# A nanobody against an actinomycete core-binding domain

Target, a core-binding (CB) domain-containing protein from Actinomycetes: MVGDEYYPDHLLPVIREQEVRYRRFAELREQVLLEYGYNTARAYWGDLEDVFRWAVERDKDVLALTEKDVKQYIALLRRRKYSHNTIRRHVTTLRKLYDELISRGHRNDNPAKRVIVTSVATKPNAV

Starting nanobody: DVQLVESGGGLVQPGGSLRLSCAASESIQSTLRMAWYRQGPGEQRELVAVISSSGVTAYADSVKGRFTISRDNAKNMVYLLMSNLRPEDTAVYYCNRNNRDPWGQGTQVTVSS

The two are predicted to dock like this:
Amino acid sequence: MVGDEYYPDHLLPVIREQEVRYRRFAELREQVLLEYGYNTARAYWGDLEDVFRWAVERDKDVLALTEKDVKQYIALLRRRKYSHNTIRRHVTTLRKLYDELISRGHRNDNPAKRVIVTSVATKPNAV
Amino acid sequence: DVQLVESGGGLVQPGGSLRLSCAASESIQSTLRMAWYRQGPGEQRELVAVISSSGVTAYADSVKGRFTISRDNAKNMVYLLMSNLRPEDTAVYYCNRNNRDPWGQGTQVTVSS
């Protein structure tokens, strides 16, 4: 069997696209982080890795998210009980990612631009 | 769940052409893979064509060179242009997000004289 191209041959080009998308995402992530100090860059790196994993799990293209997708991701972060400030950092990081995509001509809108993180998710201290 | 509604099927003579449409109830912009499947009488549903968000396509060997999948994210539409149709292409055709959604009713394609 030459090349293991396989058994469903009709899927292989689409399956391999996942690897190309991860490399492109990683390059964009590095570009976004160039202007920040170490601690900020480390936090933003984690934020971007998390959204990528979320997108992969749901068969979504992380570079093509819509505003609705971003709101769904934010809802997930609230279910994880992340603080208001942590969620705001995730939204800020997403805005920067999509601004970079716009500057490269890969899209013409920022799906995180108008997303508002409210403080209502903060829980009262019961103890 | 995105609802997917197939249309464009019908009766066509061998060698003829049809264009199937799939209308999505929500944006498919961020959907990585959209696909067409088909199921003949008494047969298992089989993958016919798939298209990625970046436009990469793949086809079953039985339809290569005859079928073309495309997507229009702005209109939330996926298409299957079928050319040089054969009797063995007779089936109900379904659109799906890479086998992730409940199956719709599909659209019947019948290739017969």
């Amino acid at each position: 069997m030459v090349g293991d191209e396989y058994y469903p041959d009709h899927l292989l080009p689409v399956i391999r696209e996942q690897e190309v998308r991860y490399r492109r995402f990683a390059e964009l992530r590095e570009q976004v982080l160039l202007e920040y100090g170490y601690n900020t860059a480390r936090a933003y790196w984690g934020d971007l890795e998390d959204v990528f994993r979320w997108a992969v799990e749901r068969d979504k293209d992380v570079l093509a998210l819509t505003e609705k997708d971003v709101k769904q991701y934010i809802a997930l972060l609230r279910r994880r009980k992340y603080s208001h400030n942590t969620i705001r950092r995730h939204v800020t990081t997403l805005r920067k990612l999509y601004d970079e995509l716009i500057s490269r001509g890969h899209r013409n809108d920022n799906p995180a631009k108008r997303v508002i993180v409210t403080s209502v998710a903060t829980k009262p201290n019961a103890v | 769940d995105v609802q997917l509604v197939e249309s464009g099927g019908g009766l066509v003579q061998p060698g003829g052409s049809l264009r199937l449409s799939c209308a999505a109830s929500e944006s498919i912009q961020s959907t990585l893979r959209m696909a067409w499947y088909r199921q003949g009488p008494g047969e298992q549903r089989e993958l016919v064509a798939v298209i990625s968000s970046s436009g990469v396509t793949a086809y079953a060997d039985s339809v290569k060179g005859r079928f073309t999948i495309s997507r229009d994210n702005a209109k939330n539409m996926v298409y299957l242009l079928m050319s040089n149709l054969r009797p063995e292409d007779t089936a109900v055709y379904y659109c799906n997000r890479n086998n992730r959604d409940p199956w719709g009713q599909g659209t019947q394609v019948t290739v017969s004289s």

The site combined a helical face of the target, bearing His10, Leu11, Val14 and Glu17, with loop residues Asp59 to Asp61 and Ala64 to Thr66, and the adjoining Lys68 and Asp69. The nanobody's CDR1 lay along the loop, while CDR2 reached mainly toward the helix. All structures and binding effects described here came from prediction, with none tested at the bench.

Each mutant was compared with the baseline, the best design up to that point, initially the starting nanobody. Mutated residues belong to the binder and their contact partners to the target. Numbering is sequential along each chain and follows no antibody scheme.

## CDR1 and its surroundings

The first mutant had tyrosine in place of Ser27 and proline in place of Arg100. Ser27 had grazed the target's Thr66, and Arg100, in CDR3, had brushed Glu57, Arg58 and Asp59. Predicted affinity fell sharply, and no reliable pose emerged. Such light contacts explained little, although proline may have distorted CDR3.

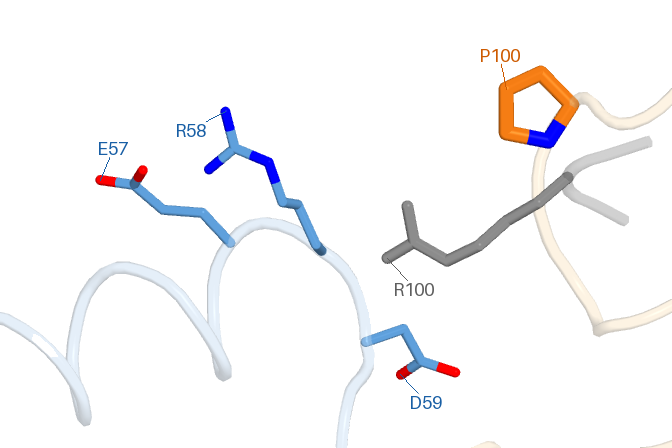
Proline in place of Arg100, overlaid on the baseline pose near Glu57, Arg58 and Asp59, with the old side chain gray, the new one orange and target residues blue. Only one of the repeated predictions is pictured each time, with dashes for its possible hydrogen bonds; the text counts only contacts that most of the models share.

Next came phenylalanine in place of Ser30 and glutamine in place of Leu32. Ser30 had hydrogen-bonded to Asp69, rested against Leu65 and paired its backbone with that of Asp61. Leu32 had formed a backbone hydrogen bond with Asp59 and lain against Asp59 and Lys60. The mutant ranked far lower and could not be placed with confidence. Either added bulk at 30 or added polarity at 32 could have disturbed the backbone pairing.

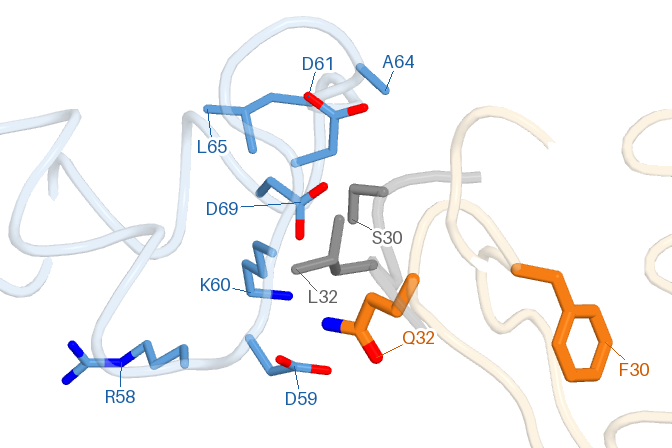
Phenylalanine at 30 and glutamine at 32, overlaid near the target's Asp59, Asp61 and Asp69.

Tyrosine in place of Gln29 was combined with leucine in place of Val50. Gln29 had hydrogen-bonded to the Ala64 backbone and leaned on Thr66, while Val50 had contacted Val14. The result was a large predicted loss, with an uncertain pose. A rigid ring might not reproduce glutamine's bond, and leucine might have crowded the helix.

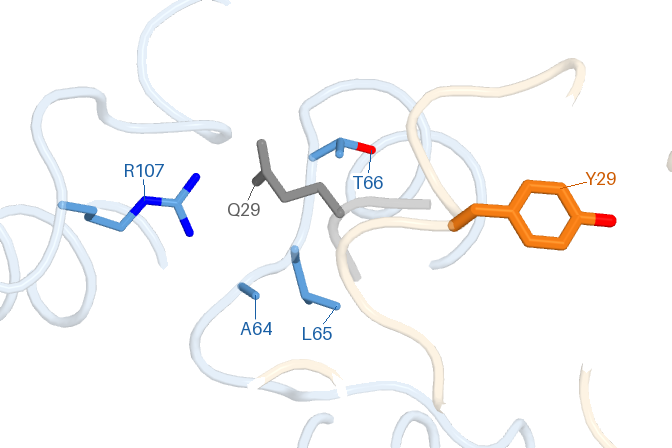
Tyrosine in place of Gln29, overlaid near the target's Ala64 and Thr66.

Arginine in place of Ser30 and alanine in place of Ser52 removed hydroxyls that had bonded to Asp69 and Glu17, respectively. This mutant was predicted to bind much more weakly and had no dependable pose. Arginine complemented Asp69 in charge but may have been too long, and alanine offered no side-chain hydrogen bond.

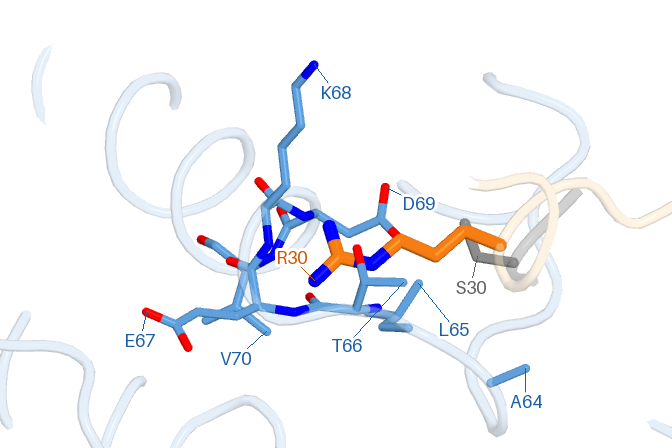
Arginine in place of Ser30, overlaid near the target's Leu65 and Asp69.

Tyrosine in place of Gln29, the partner of Ala64 and Thr66, returned alongside serine in place of the binder's Tyr59, which had just reached His10. The pair was far inferior by the score, and its placement was unresolved. The shared tyrosine mutation was a plausible culprit, though it was never tested alone.

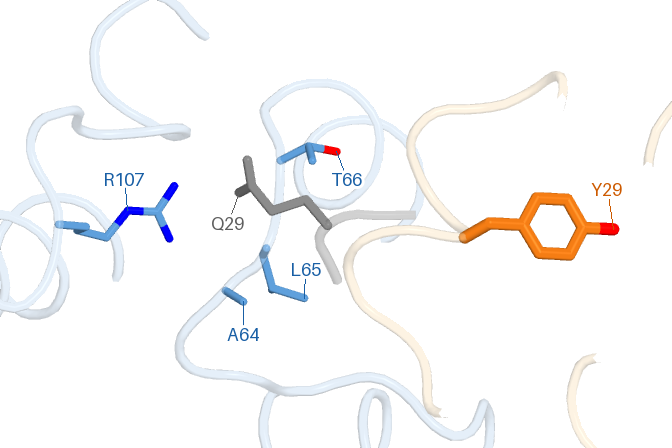
Tyrosine at 29, overlaid beside the target's Ala64, Leu65 and Thr66.

Another mutant carried alanine in place of Val56, which had lain against Pro13 and Glu17, and phenylalanine in place of Arg100, at the fringe of Glu57 to Asp59. Predicted affinity fell steeply, leaving no trustworthy pose. Reduced packing on the helix, or the loss of a positive charge near acidic residues, might have been responsible.

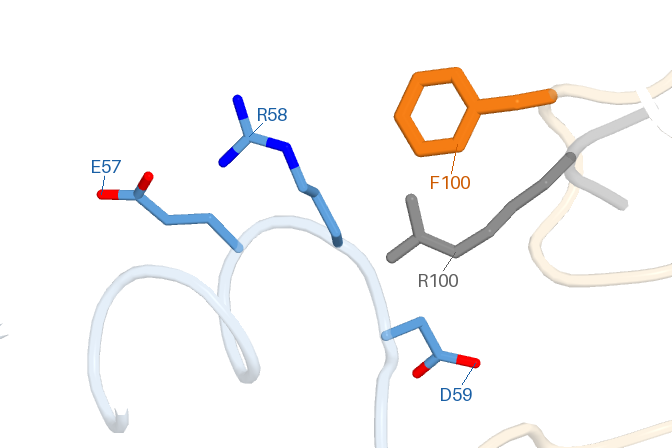
Phenylalanine in place of Arg100, overlaid near the target's Glu57, Arg58 and Asp59.

## Around the target's Asp59 and Asp61

Proline in place of Thr31 accompanied glycine in place of Ser53. Thr31 had only skimmed Asp59, whereas Ser53 had sat against Asp61 and hydrogen-bonded to it. The mutant ranked much lower, without a convincing pose. Proline could have bent CDR1 between its backbone anchors, and glycine had no side chain to offer Asp61.

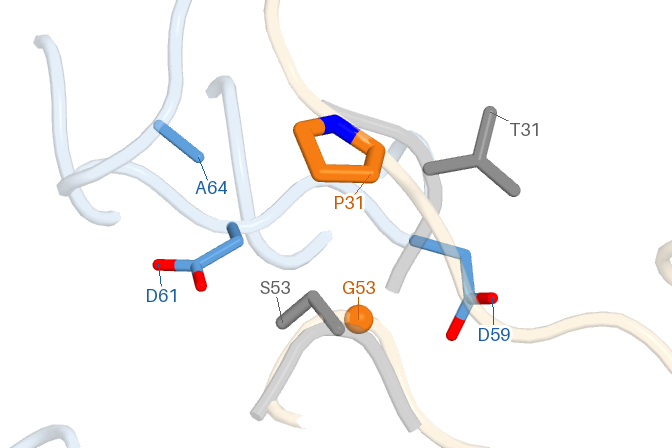
Proline at 31 and glycine at 53, overlaid near the target's Asp59 and Asp61.

Aspartate in place of Leu32, which had covered Asp59 and Lys60, was paired with leucine in place of the binder's Ala58, which had lightly met His10, Leu11, Pro13 and Val14. A large predicted loss followed, and the binding mode was unclear. A carboxylate beside Asp59 was probably repelled, though the larger leucine may also have interfered.

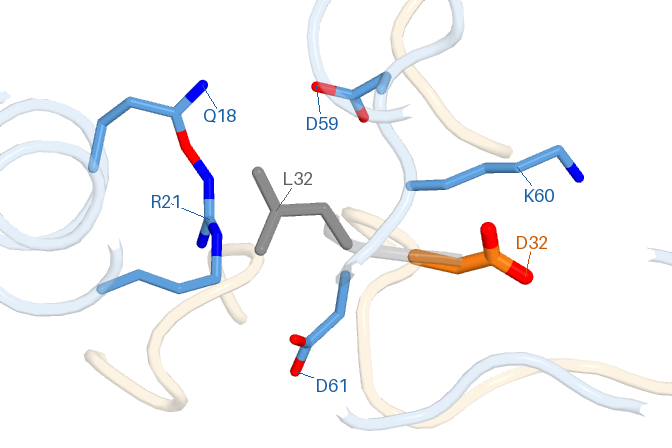
Aspartate in place of Leu32, overlaid near the target's Asp59, Lys60 and Asp61.

Aspartate in place of Ser53, the hydrogen-bond partner of Asp61, was tested alone. It was predicted to bind far more weakly, with no credible pose. The likely cause was that a hydrogen-bond donor had become a negative charge facing another negative charge.

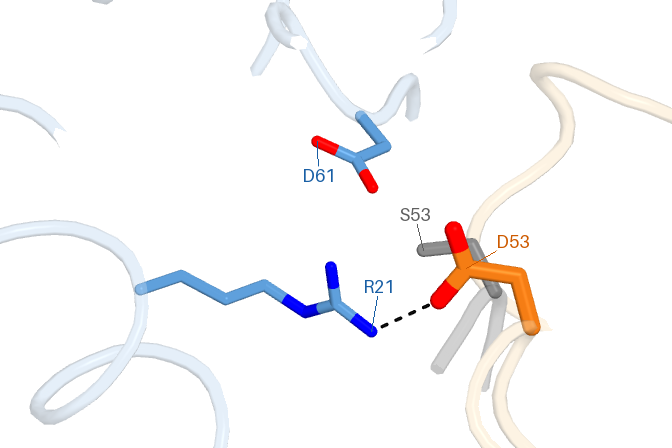
Aspartate in place of Ser53, with the target's Arg21 and Asp61.

## The stretch from Ala64 to Asp69

Asparagine in place of Gln29 shortened the side chain that had reached Ala64 and Thr66, while threonine in place of Arg100 altered the marginal contact with Glu57 to Asp59. The mutant was greatly inferior by the score and lacked a settled pose. The shorter amide may have missed the Ala64 backbone, but the two effects could not be separated.

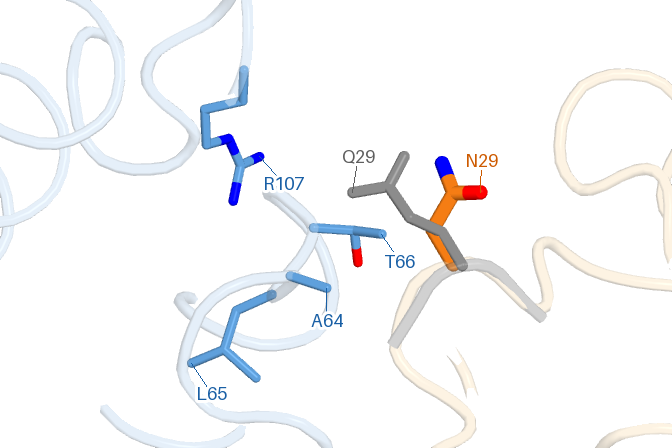
Asparagine in place of Gln29, overlaid near the target's Ala64 and Thr66.

Glutamine in place of Ser30 changed only the residue that had joined Asp61, Leu65 and Asp69. Predicted affinity dropped a long way, and the pose became unreliable. Since glutamine can also donate hydrogen bonds, its length was the more likely problem.

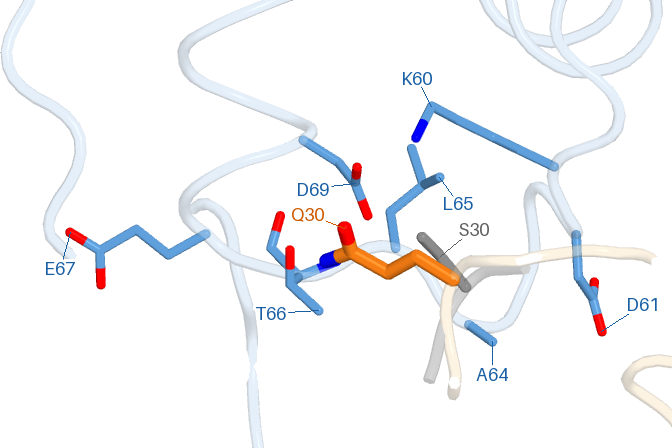
Glutamine in place of Ser30, overlaid near the target's Asp61, Leu65 and Asp69.

Threonine in place of Ser30 kept a hydroxyl like the one that had bonded to Asp69 and added just a methyl group. It ranked far lower, again without a secure placement. The fit was apparently so close that even a branch disturbed the packing or the hydroxyl's orientation.

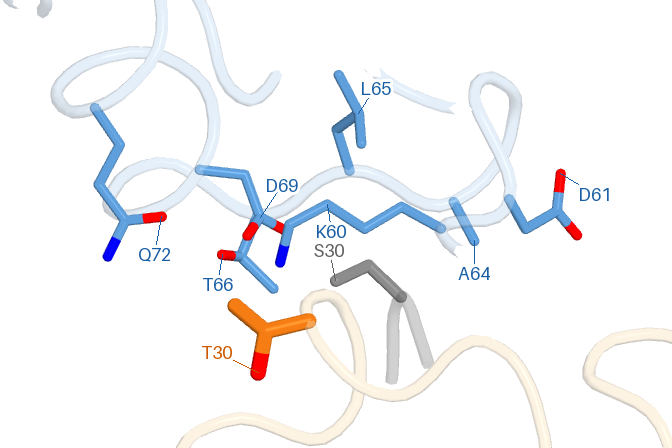
Threonine in place of Ser30, overlaid near the target's Leu65 and Asp69.

Methionine in place of Ser30, beside Leu65 and Asp69, came with asparagine in place of the binder's Ala58, at the edge of the His10 to Val14 patch. The outcome was a heavy predicted loss and a doubtful pose. Methionine's length and missing hydroxyl fitted the pattern at 30, while asparagine's part remained unknown.

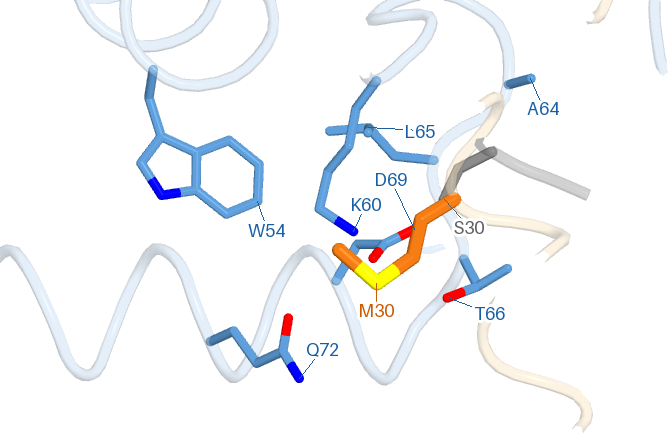
Methionine in place of Ser30, overlaid near the target's Lys60, Leu65 and Asp69.

Arginine in place of Ser30, the partner of Asp69, was then combined with glycine in place of Arg100, the loose neighbor of Glu57 to Asp59. Much weaker binding was predicted, with no firm pose. Crowding at 30 was again plausible, as was a more flexible CDR3.

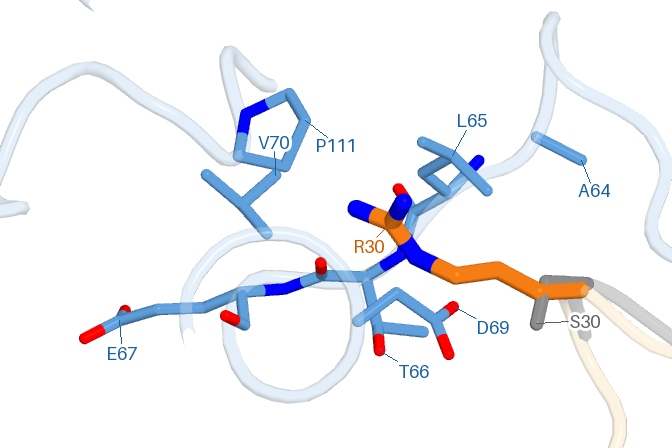
Arginine at 30, overlaid beside the target's Leu65, Thr66 and Asp69.

## The helical face around Glu17

Aspartate was introduced in place of both Ser52 and Ser54, each of which had hydrogen-bonded to Glu17. The mutant was predicted to bind more tightly and became the baseline. Asp52 formed a salt bridge with Arg21, and Asp54 bridged to Arg21 and Arg24. The binder's Ser53 gained a hydrogen bond to Arg21, while its Val56 lost contact with Pro13. Attraction to the arginines seemingly outweighed the like charges now close together, Asp52 against Glu17 and Asp54 near Asp61.

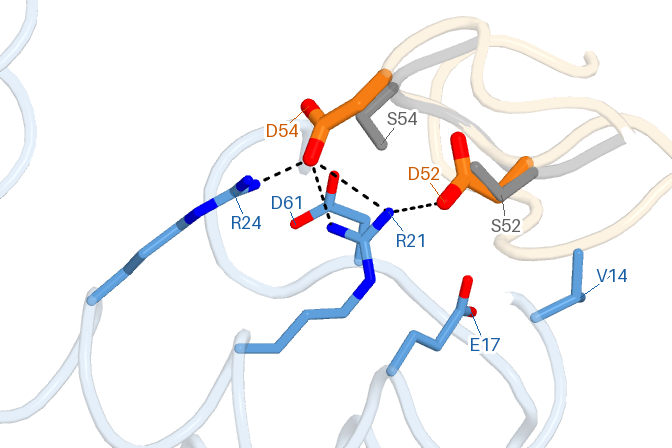
Aspartates in place of Ser52 and Ser54, with the target's Glu17, Arg21, Arg24 and Asp61.

Lysine in place of Arg33 and asparagine in place of Ser53 followed. In this baseline, Arg33 had contacted Val14 and formed salt bridges with Glu17 and Asp59, and Ser53 had hydrogen-bonded to Arg21 and Asp61. Predicted affinity rose, and both mutations were carried forward. Lys33 kept the salt bridges, gave up Val14 and added a backbone hydrogen bond with Asp59. Asn53 still bonded to and lay against Asp61 but no longer bonded to Arg21. A closer fit to the target's loop may have helped, though neither mutation could be credited separately.

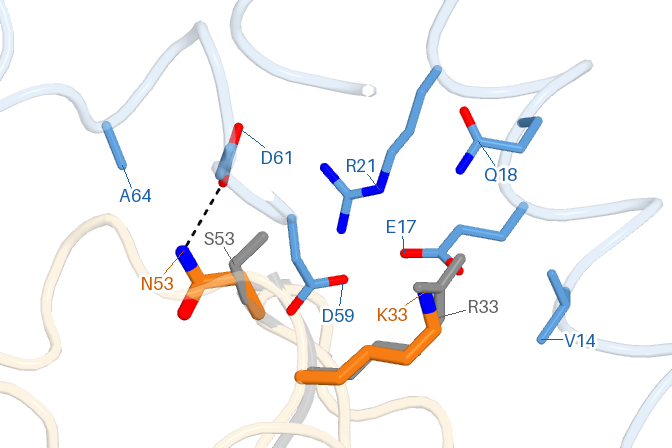
Lysine at 33 and asparagine at 53, with the target's Glu17, Asp59 and Asp61.

Histidine in place of Lys33 then altered the residue that had bridged Glu17 and Asp59. This single mutation gave a predicted gain and set a new baseline. His33 lacked the salt bridges but retained the backbone bond, added a hydrogen bond to Asp59 and nestled against Val14 and Asp59. A compact ring that could both pack and bond apparently suited this spot better than a long, flexible cation.

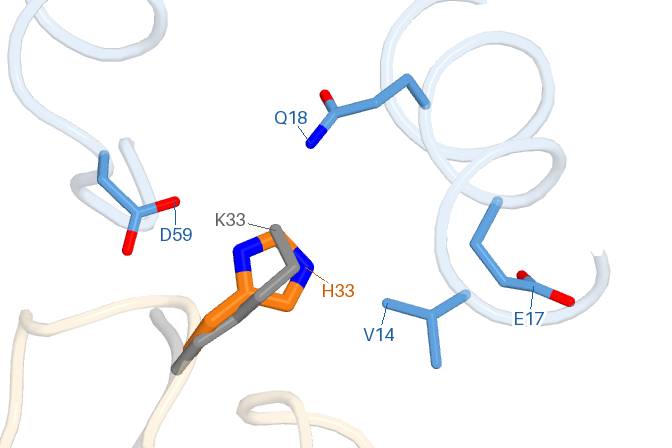
Histidine in place of Lys33, with the target's Val14, Glu17 and Asp59.

## The CDR1 backbone and the CDR2 tip

Glycine was put in place of both Ser30 and Leu32. Ser30 had held Asp61, Leu65 and Asp69, and Leu32, besides its backbone bond with Asp59, now lay against Arg21 and Asp59 to Asp61. The mutant ranked far lower and could not be reliably positioned. Glycine can still make backbone bonds, so lost side-chain contacts and a looser loop were the probable causes.

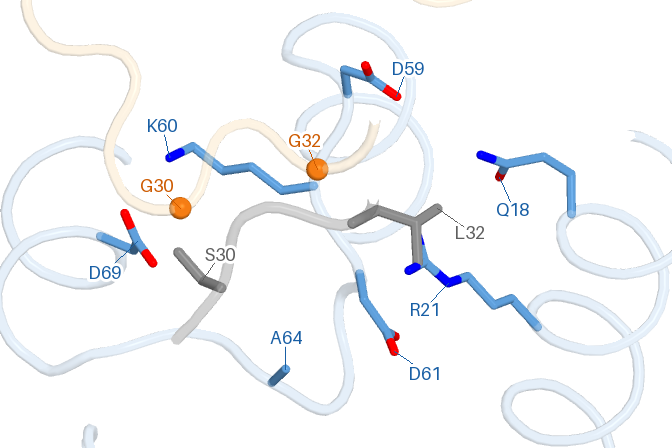
Glycines at 30 and 32, overlaid near the target's Arg21, Asp59, Asp61 and Asp69.

Alanine in place of Ser30, the donor to Asp69, was paired with isoleucine in place of Asp54, which had bridged to Arg21 and Arg24. Predicted affinity fell greatly. Ala30 preserved the backbone bond with Asp61 and the contact with Leu65 but lost the bond to Asp69, and Ile54 merely brushed Arg21. The missing polar interactions probably accounted for the loss, in unknown proportions.

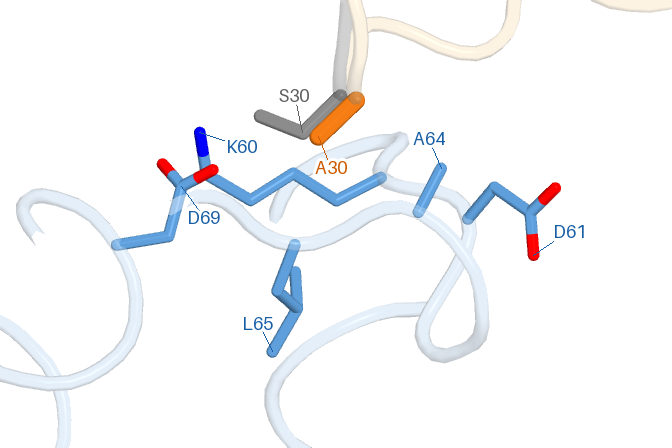
Alanine in place of Ser30, with the target's Asp61, Leu65 and Asp69.

## What the target favored

The best design carried His33, Asp52, Asn53 and Asp54. It ranked far higher than the starting nanobody, and its interface was predicted with confidence.

Final nanobody: DVQLVESGGGLVQPGGSLRLSCAASESIQSTLHMAWYRQGPGEQRELVAVIDNDGVTAYADSVKGRFTISRDNAKNMVYLLMSNLRPEDTAVYYCNRNNRDPWGQGTQVTVSS

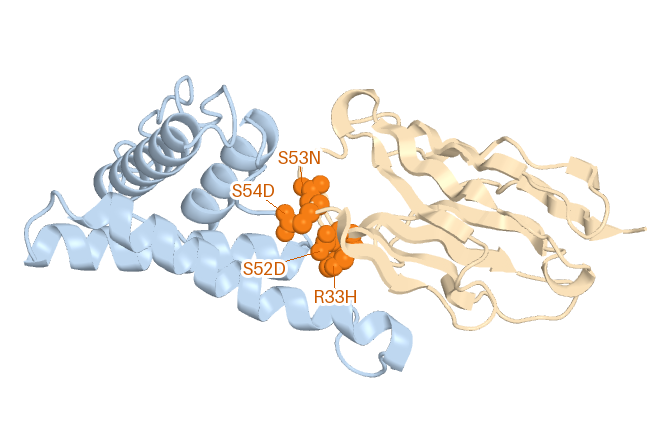
The final complex, with the target pale blue, the binder pale orange and side chains that differ from the start as orange spheres.

The predictions favored a CDR1 whose backbone paired with the target's Asp59 and Asp61. Binder position 30 needed serine, small and able to bond to Asp69; glutamine and threonine each caused a large predicted loss alone. Leu32 supplied packing, Gln29 reached the Ala64 backbone and Glu26 paired with Lys68, although their individual worth was not isolated. At 33, histidine against Val14 and Asp59 outranked lysine.

In CDR2, the predictions favored aspartates at 52 and 54, facing the target's Arg21 and Arg24, with a neutral hydrogen-bond donor such as asparagine or serine between them to meet Asp61. They argued against a negative charge at 53 and against enlarging residue 30. More tentatively, because the evidence came from paired mutations, they also disfavored proline or glycine within CDR1, a hydrophobic side chain at 54, and replacing Gln29, Leu32 or Arg100.